Side-chain replacements in a minibinder against a PadR family regulator

The target was a PadR family transcriptional regulator from Dermacoccaceae.

Target sequence: MPSSHRSETASPSISTAGLGVLGVVSEGRTHGFAVAVLFATDGELGRVWRIPRPVVYREISRLTDAGLVRSVGVETDGPGPDRTLVEATAAGRRRLHRWLDEPVLRPREARSALLLKLALLDRSDRDATALIAAQRDVFTDRLAGLRAAVQSTDPGSFEHTLALWRVSSTQAILDFLTAITER

Starting binder: EFRIKSPEQARREYREVIANPEAAQDLIEFVAHYIDENADEERALSDEQLMAIFLQALADVVGYRRLMAQQ

Co-folded model of the target and the binder:
């Protein structure tokens, strides 16, 4: 006897690895092995951010459970195990595009999620201008606060040294974003 | 999908994983990946964060190997 609870459910959070995998699956029908090759140490995306093969398969399973990816057949050619073909759903593509438009909030994410977004946009020949502009705004605002911390700490203190480190590292990311927008 | 619900279950699953060299290698890969995802150049991960990473990785290796056994 079915009984459904009306419930308001929050969207489950999707890891950066999951969004990277969704990005590749959104490019066209594929399977876990092909995705894993791209994210391997020497793969095109793995040089940006490596994802171990078991993690790729787990993320495909999670994306499928969330309705962002679906199975569309089984490829039986060649040696090795049969390969489940998957593709992104409309919901999956909307979720991906929302994430690709979002700047990262913390400088430590620049080496991971931001570079991954830029790589995925490049692979699909999509314009990165809006993302880069949003990213510059976030880090420009953050830098203003970090510079205020430099001014408010004792120059002889370790707190001042940390503030200088944070200013310098955040400025380096802004310089990178400027360099990639050059004409 | 697969969850570790108690310390006793964690010990049983860990024992089975480390007895199989391929599963043990997969566990290492999940742990390394979650450490890298949570890396902070300015702070080390706390003991609580490391334990949470380990338990998540253990659950994921069990789930991954069950998925592979179905293929």
């Amino acid at each position: 006897m079915p009984s459904s609870h009306r419930s308001e459910t929050a969207s489950p959070s999707i890891s950066t690895a999951g969004l990277g995998v969704l990005g590749v699956v959104s490019e066209g029908r594929t399977h876990g092995f092909a995705v894993a090759v791209l994210f391997a140490t020497d793969g095109e995306l793995g040089r940006v951010w490596r994802i171990p093969r078991p993690v790729v398969y787990r993320e495909i399973s999670r994306l499928t459970d969330a309705g962002l990816v679906r199975s569309v057949g089984v490829e039986t050619d060649g040696p090795g195990p049969d390969r489940t073909l998957v593709e992104a759903t409309a919901a999956g593509r909307r979720r991906l595009h929302r994430w690709l438009d979002e700047p990262v909030l913390r400088p430590r994410e620049a080496r991971s999620a931001l570079l991954l977004k830029l790589a995925l946009l490049d692979r699909s020949d999509r314009d990165a201008t809006a993302l880069i502009a949003a990213q510059r705004d976030v880090f420009t605002d953050r830098l203003a606060g970090l510079r205020a911390a430099v001014q408010s700490t004792d120059p002889g203190s370790f707190e001042h040294t940390l503030a200088l480190w944070r200013v310098s590292s955040t400025q380096a990311i802004l310089d990178f974003l400027t360099a990639i927008t050059e004409r | 999908e697969f969850r570790i619900k108690s310390p006793e279950q964690a010990r049983r699953e860990y024992r089975e994983v480390i007895a199989n060299p391929e599963a043990a290698q997969d566990l290492i890969e999940f742990v390394a990946h979650y450490i890298d995802e949570n890396a902070d150049e300015e702070r080390a991960l706390s003991d609580e964060q490391l334990m949470a990473i380990f338990l998540q990785a253990l659950a994921d290796v069990v789930g991954y190997r069950r998925l592979m056994a179905q293929q």

All structures and binding changes described here were computed, and none was measured.

The first variant, E42K, replaced a binder loop glutamate that formed a salt bridge with target R166. Its predicted grip on the target loosened. The lysine variant could not be placed reliably, so its contacts were unknown, though repulsion between lysine and arginine was a plausible cause. The starting binder remained the working design.

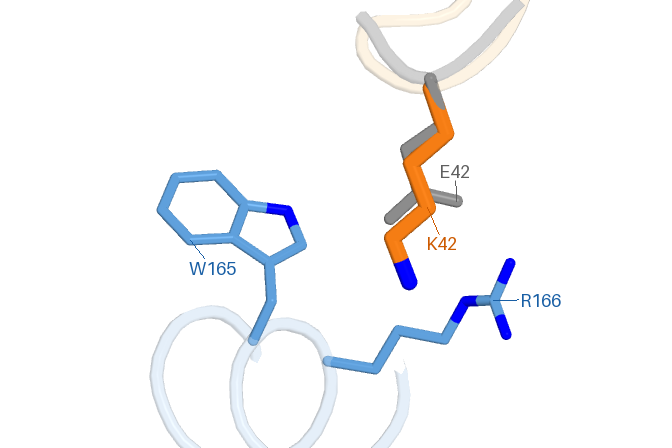
E42K near target W165 and R166, with the variant laid onto the earlier pose, the old side chain in gray, the new one in orange and target residues in blue. Each close-up shows one of several predicted models, with close polar atoms joined by dashes; a bond that most other predictions lack is treated as absent in the text.

E41D shortened the neighboring loop glutamate, which had no stable contact with the target. Against the working design, it was predicted to be far stronger. The aspartate formed a salt bridge with target R108, binder A39 settled against the same arginine, and binder E37 gained a hydrogen bond to the backbone of target T16. The shorter side chain may have helped this whole stretch seat better. E41D was carried forward.

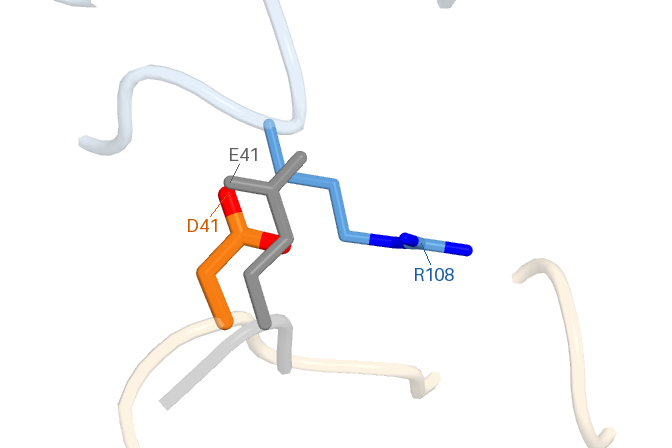
E41D and target R108, with the old binder laid onto the new pose.

In the binder's second helix, D36 hydrogen-bonded to target W49 and paired with target R108. Lengthening it with D36E tended to worsen predicted binding, and the aspartate stayed. The glutamate lost both interactions and made only a backbone hydrogen bond to R108. The charge was unchanged, so the extra methylene probably carried the carboxylate past the spot where it could serve both partners.

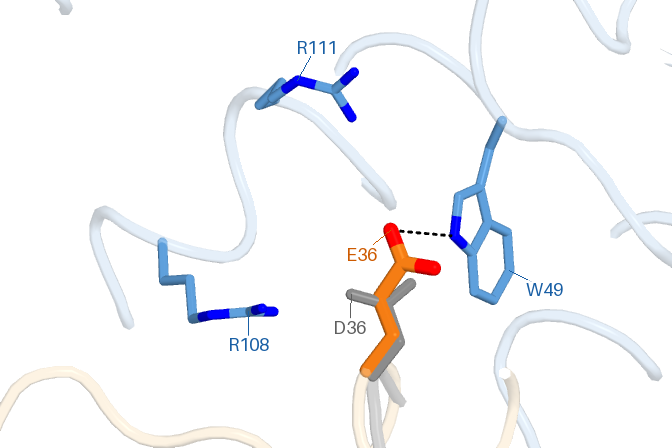
D36E with target W49, R108 and R111.

E1G+F30S changed two binder positions. E1 formed salt bridges with target R58 and R62 but also lay near the like charge of target D65, while F30, in the second helix, rested on target P54, V55 and R58. The modelled grip tightened greatly, and the pair entered the working design. G1 had no lasting contact, and S30 only grazed target P52, P54 and V55. Binder F2, however, now lay against target Y57, R58 and S61, while binder E42 lost its packing on target R166 and binder D60 its salt bridge to target R62. Trimming the two side chains may have let F2 settle in, but neither replacement was tried alone, so neither could take the credit.

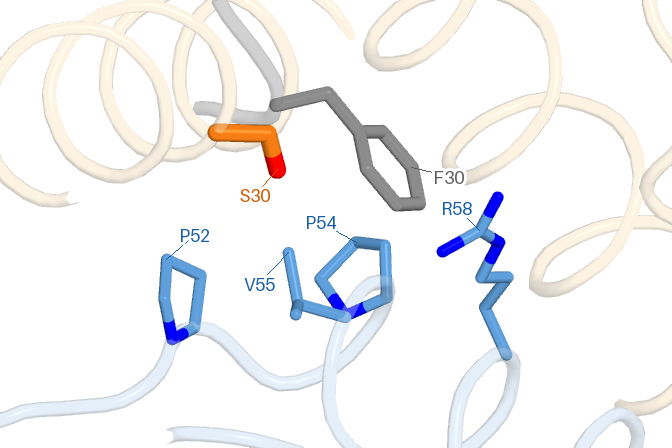
F30S with target P52, P54, V55 and R58.

E29S removed a second-helix glutamate that lay against target R50 and P52 and formed a salt bridge with R50. It and the working design came out about equivalent in predicted binding, so E29 was retained. The serine hydrogen-bonded to R50 and still touched P52, which suggested that a small polar residue could stand in for the charge here.

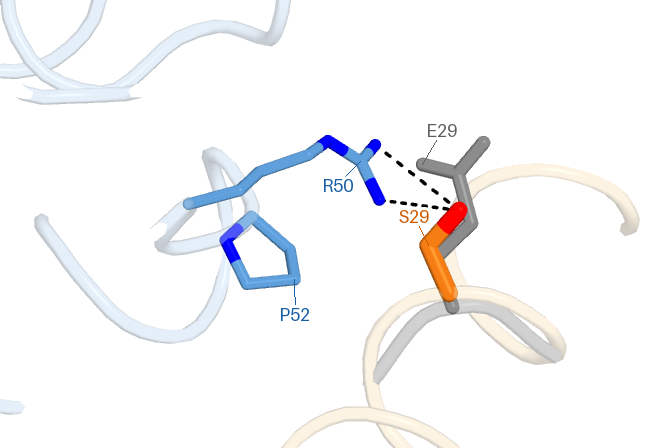
E29S with target R50 and P52.

E29W+V61H replaced that same glutamate along with a valine in the binder's third helix that sat against target P54. Together they made predicted binding far worse and were dropped. W29 leaned on target R50 without a salt bridge, and H61 hardly reached P54. Binder E22 and D26 both lost their salt bridges to target R53, and D26 also came away from P54. The added bulk probably disturbed the fit, though the blame could not be divided between the two replacements.

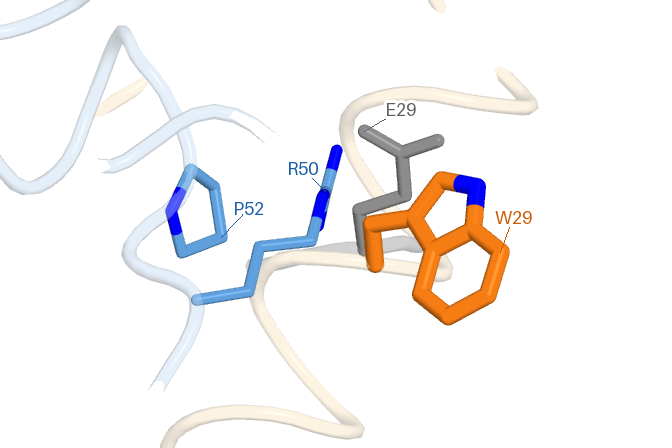
E29W with target R50 and P52.

D41E restored the original glutamate where the binder's aspartate lay against target R108. The predicted grip neither tightened nor loosened appreciably, and D41 stayed. The glutamate rested on R108 as well. Given the large effect of the opposite change earlier, side-chain length here seemed to matter less once E1G+F30S was in place.

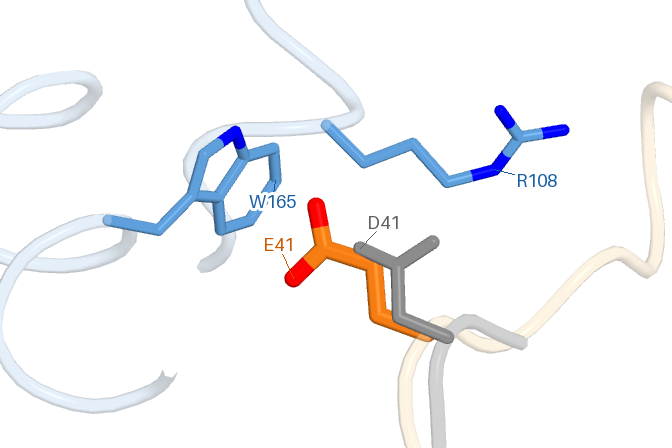
D41E with target R108 and W165.

Y34L replaced a second-helix tyrosine that rested on target V55. Compared with the working design, it was computed to bind more strongly, and it was adopted. The leucine only brushed target R58. Elsewhere, binder H33 gained a hydrogen bond to the backbone of target R50, and binder Q56 lost its contacts with R58. The leucine's own contacts did not explain the gain, but removing the ring may have let the helix sit more favorably.

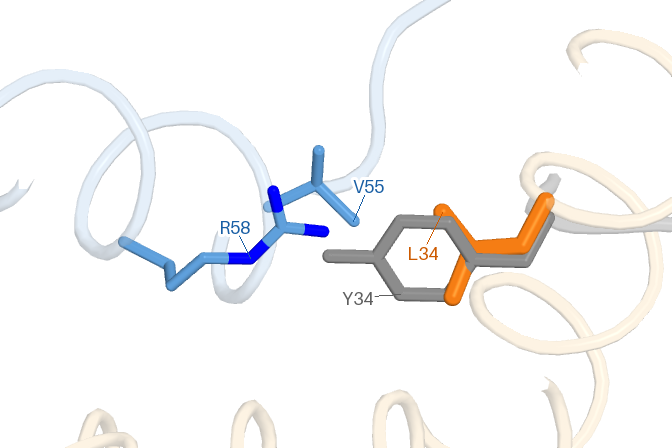
Y34L with target V55 and R58.

L34H then exchanged that leucine, with its faint touch on target R58, for histidine. This tended to worsen binding in the model, so L34 remained. The histidine made only glancing contact with target V55 and R58. Since tyrosine and histidine both trailed leucine, the position perhaps suited an aliphatic side chain better than a ring with polar atoms.

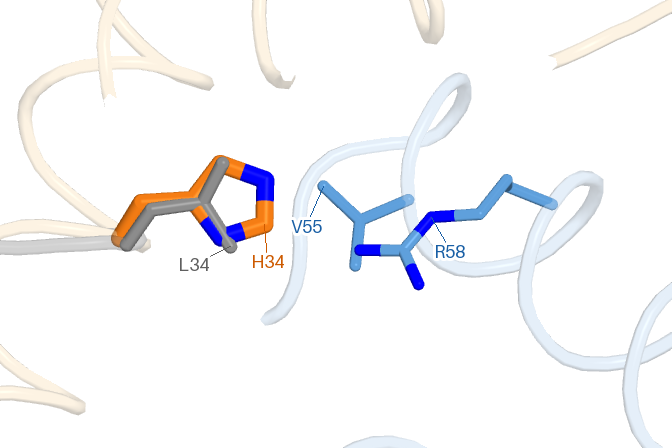
L34H with target V55 and R58.

D60H altered a third-helix aspartate that lay against target P54 and R58 and formed a salt bridge with the latter. The computed grip loosened sharply, and the variant was set aside. Histidine still touched both residues, but the salt bridge was gone, and binder F2 lost its hold on target Y57, R58 and S61. The aspartate may have both balanced the arginine's charge and held it where F2 could use it.

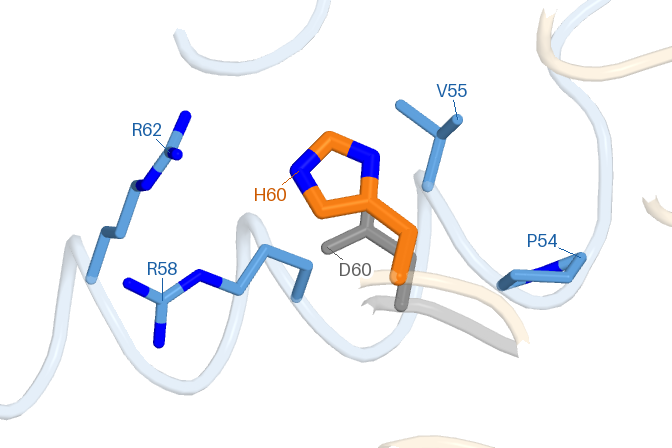
D60H with target P54, V55, R58 and R62.

D26E lengthened a second-helix aspartate that paired with target R53 and touched target P54. Set beside the working design, it was roughly equivalent in predicted strength and was not kept. The glutamate stayed on P54, but neither it nor binder E22 bridged to R53 any longer. Those salt bridges apparently contributed little.

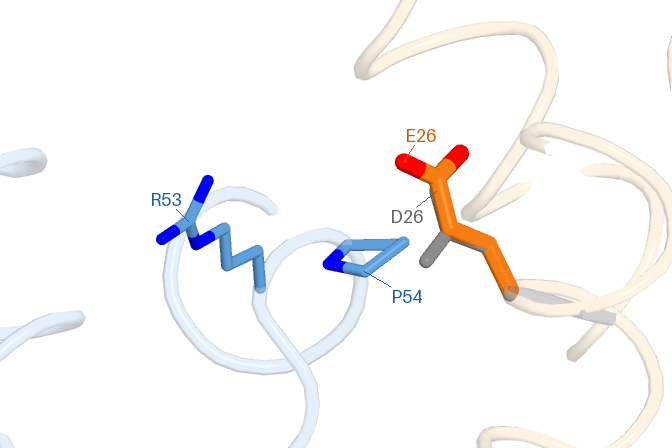
D26E with target R53 and P54.

D60N returned to the binder aspartate that touched target P54 and paired with target R58, this time substituting a neutral amide. It tended to weaken predicted binding, and D60 stayed. Asparagine kept the packing on both residues but lost the salt bridge, and new packing and a hydrogen bond from binder Q56 to R58 did not make up for it. Because asparagine is close to aspartate in shape, this pointed to the charge as what mattered, in agreement with D60H.

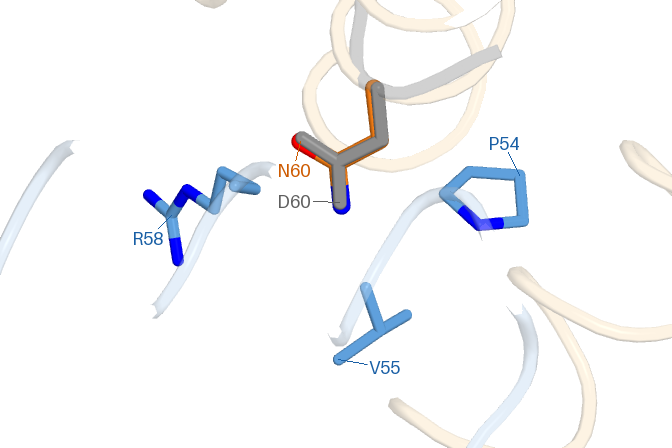
D60N with target P54, V55 and R58.

E22D shortened the second-helix glutamate that formed a salt bridge with target R53. The modelled grip was essentially unchanged, and E22 was retained. The aspartate had no persistent target contact. As with D26E, a bridge to R53 seemed dispensable, perhaps because water competes well for charges at a protein surface.

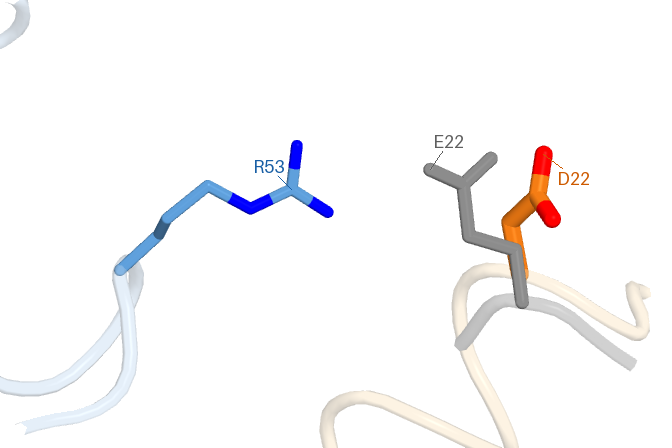
E22D with target R53.

F2I+L34E replaced the binder phenylalanine lying on target Y57, R58 and S61, together with the leucine that skimmed R58. Relative to the working design, the pair was predicted to be weaker and was discarded. I2 made no regular contact, and binder H33 lost its hydrogen bond to the backbone of target R50. E34 did form a salt bridge with R58, and binder E37 gained packing on target T16. The losses presumably outweighed these gains, although the two replacements' effects could not be separated.

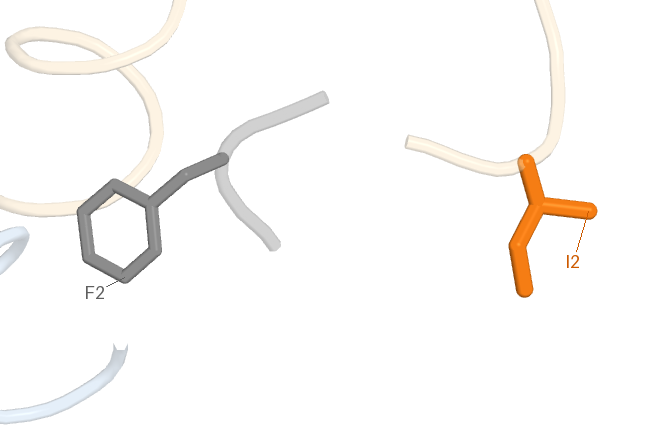
F2I, with the old binder laid onto the new pose and no target residue near enough to draw.

Q56L replaced a third-helix glutamine that hydrogen-bonded to target R62. It tended to reduce predicted binding, so Q56 was kept. The leucine lay against target R58 instead, and binder E42 lost a salt bridge with target R142. Nonpolar contact was probably a poor trade for a hydrogen bond among these arginines.

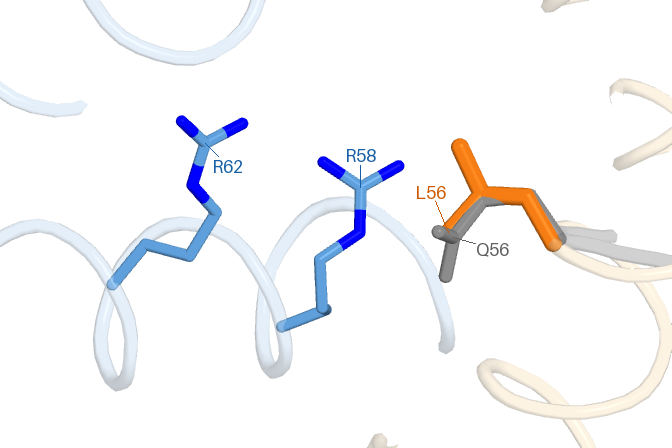
Q56L with target R58 and R62.

The best design overall was E1G+F30S+Y34L+E41D, which had a confidently modelled interface and was predicted to bind far better than the start.

Final binder: GFRIKSPEQARREYREVIANPEAAQDLIESVAHLIDENADDERALSDEQLMAIFLQALADVVGYRRLMAQQ

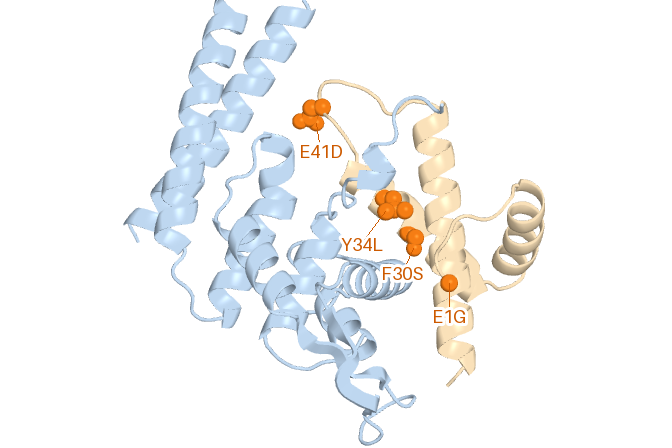
The final complex, with the target in pale blue, the binder in pale orange and side chains that differ from the start as orange spheres.

Overall, the predictions favored a binder that met this arginine-rich surface with well-placed acids. The clearest cases were binder D60, whose charge faced target R58, and D36, whose short side chain reached target W49, R108 and R111. The binder's acidic loop added D40, D41 and E42 against target R106, R108 and R142, respectively. Binder Q56 fared better as a hydrogen-bonding partner for target R62 than as leucine, whereas positions 22 and 26 accepted either acid and position 29 accepted serine.

Packing came from binder F2, V61, Y64, L67 and M68 along the target helix bearing P54 and Y57, and from binder H33 against target W49, I51, P52 and V55. Binder E37 hydrogen-bonded to target S15 through A17. None of these binder residues was varied alone, so their roles rested mainly on the modelled structure. The predictions also favored small residues at binder positions 1 and 30, taken together, and leucine at 34. They disfavored lysine at 42, a longer acid at 36, loss of the charge at 60, bulky rings at 29 and 61 together, and giving up the ring at 2 alongside an acid at 34.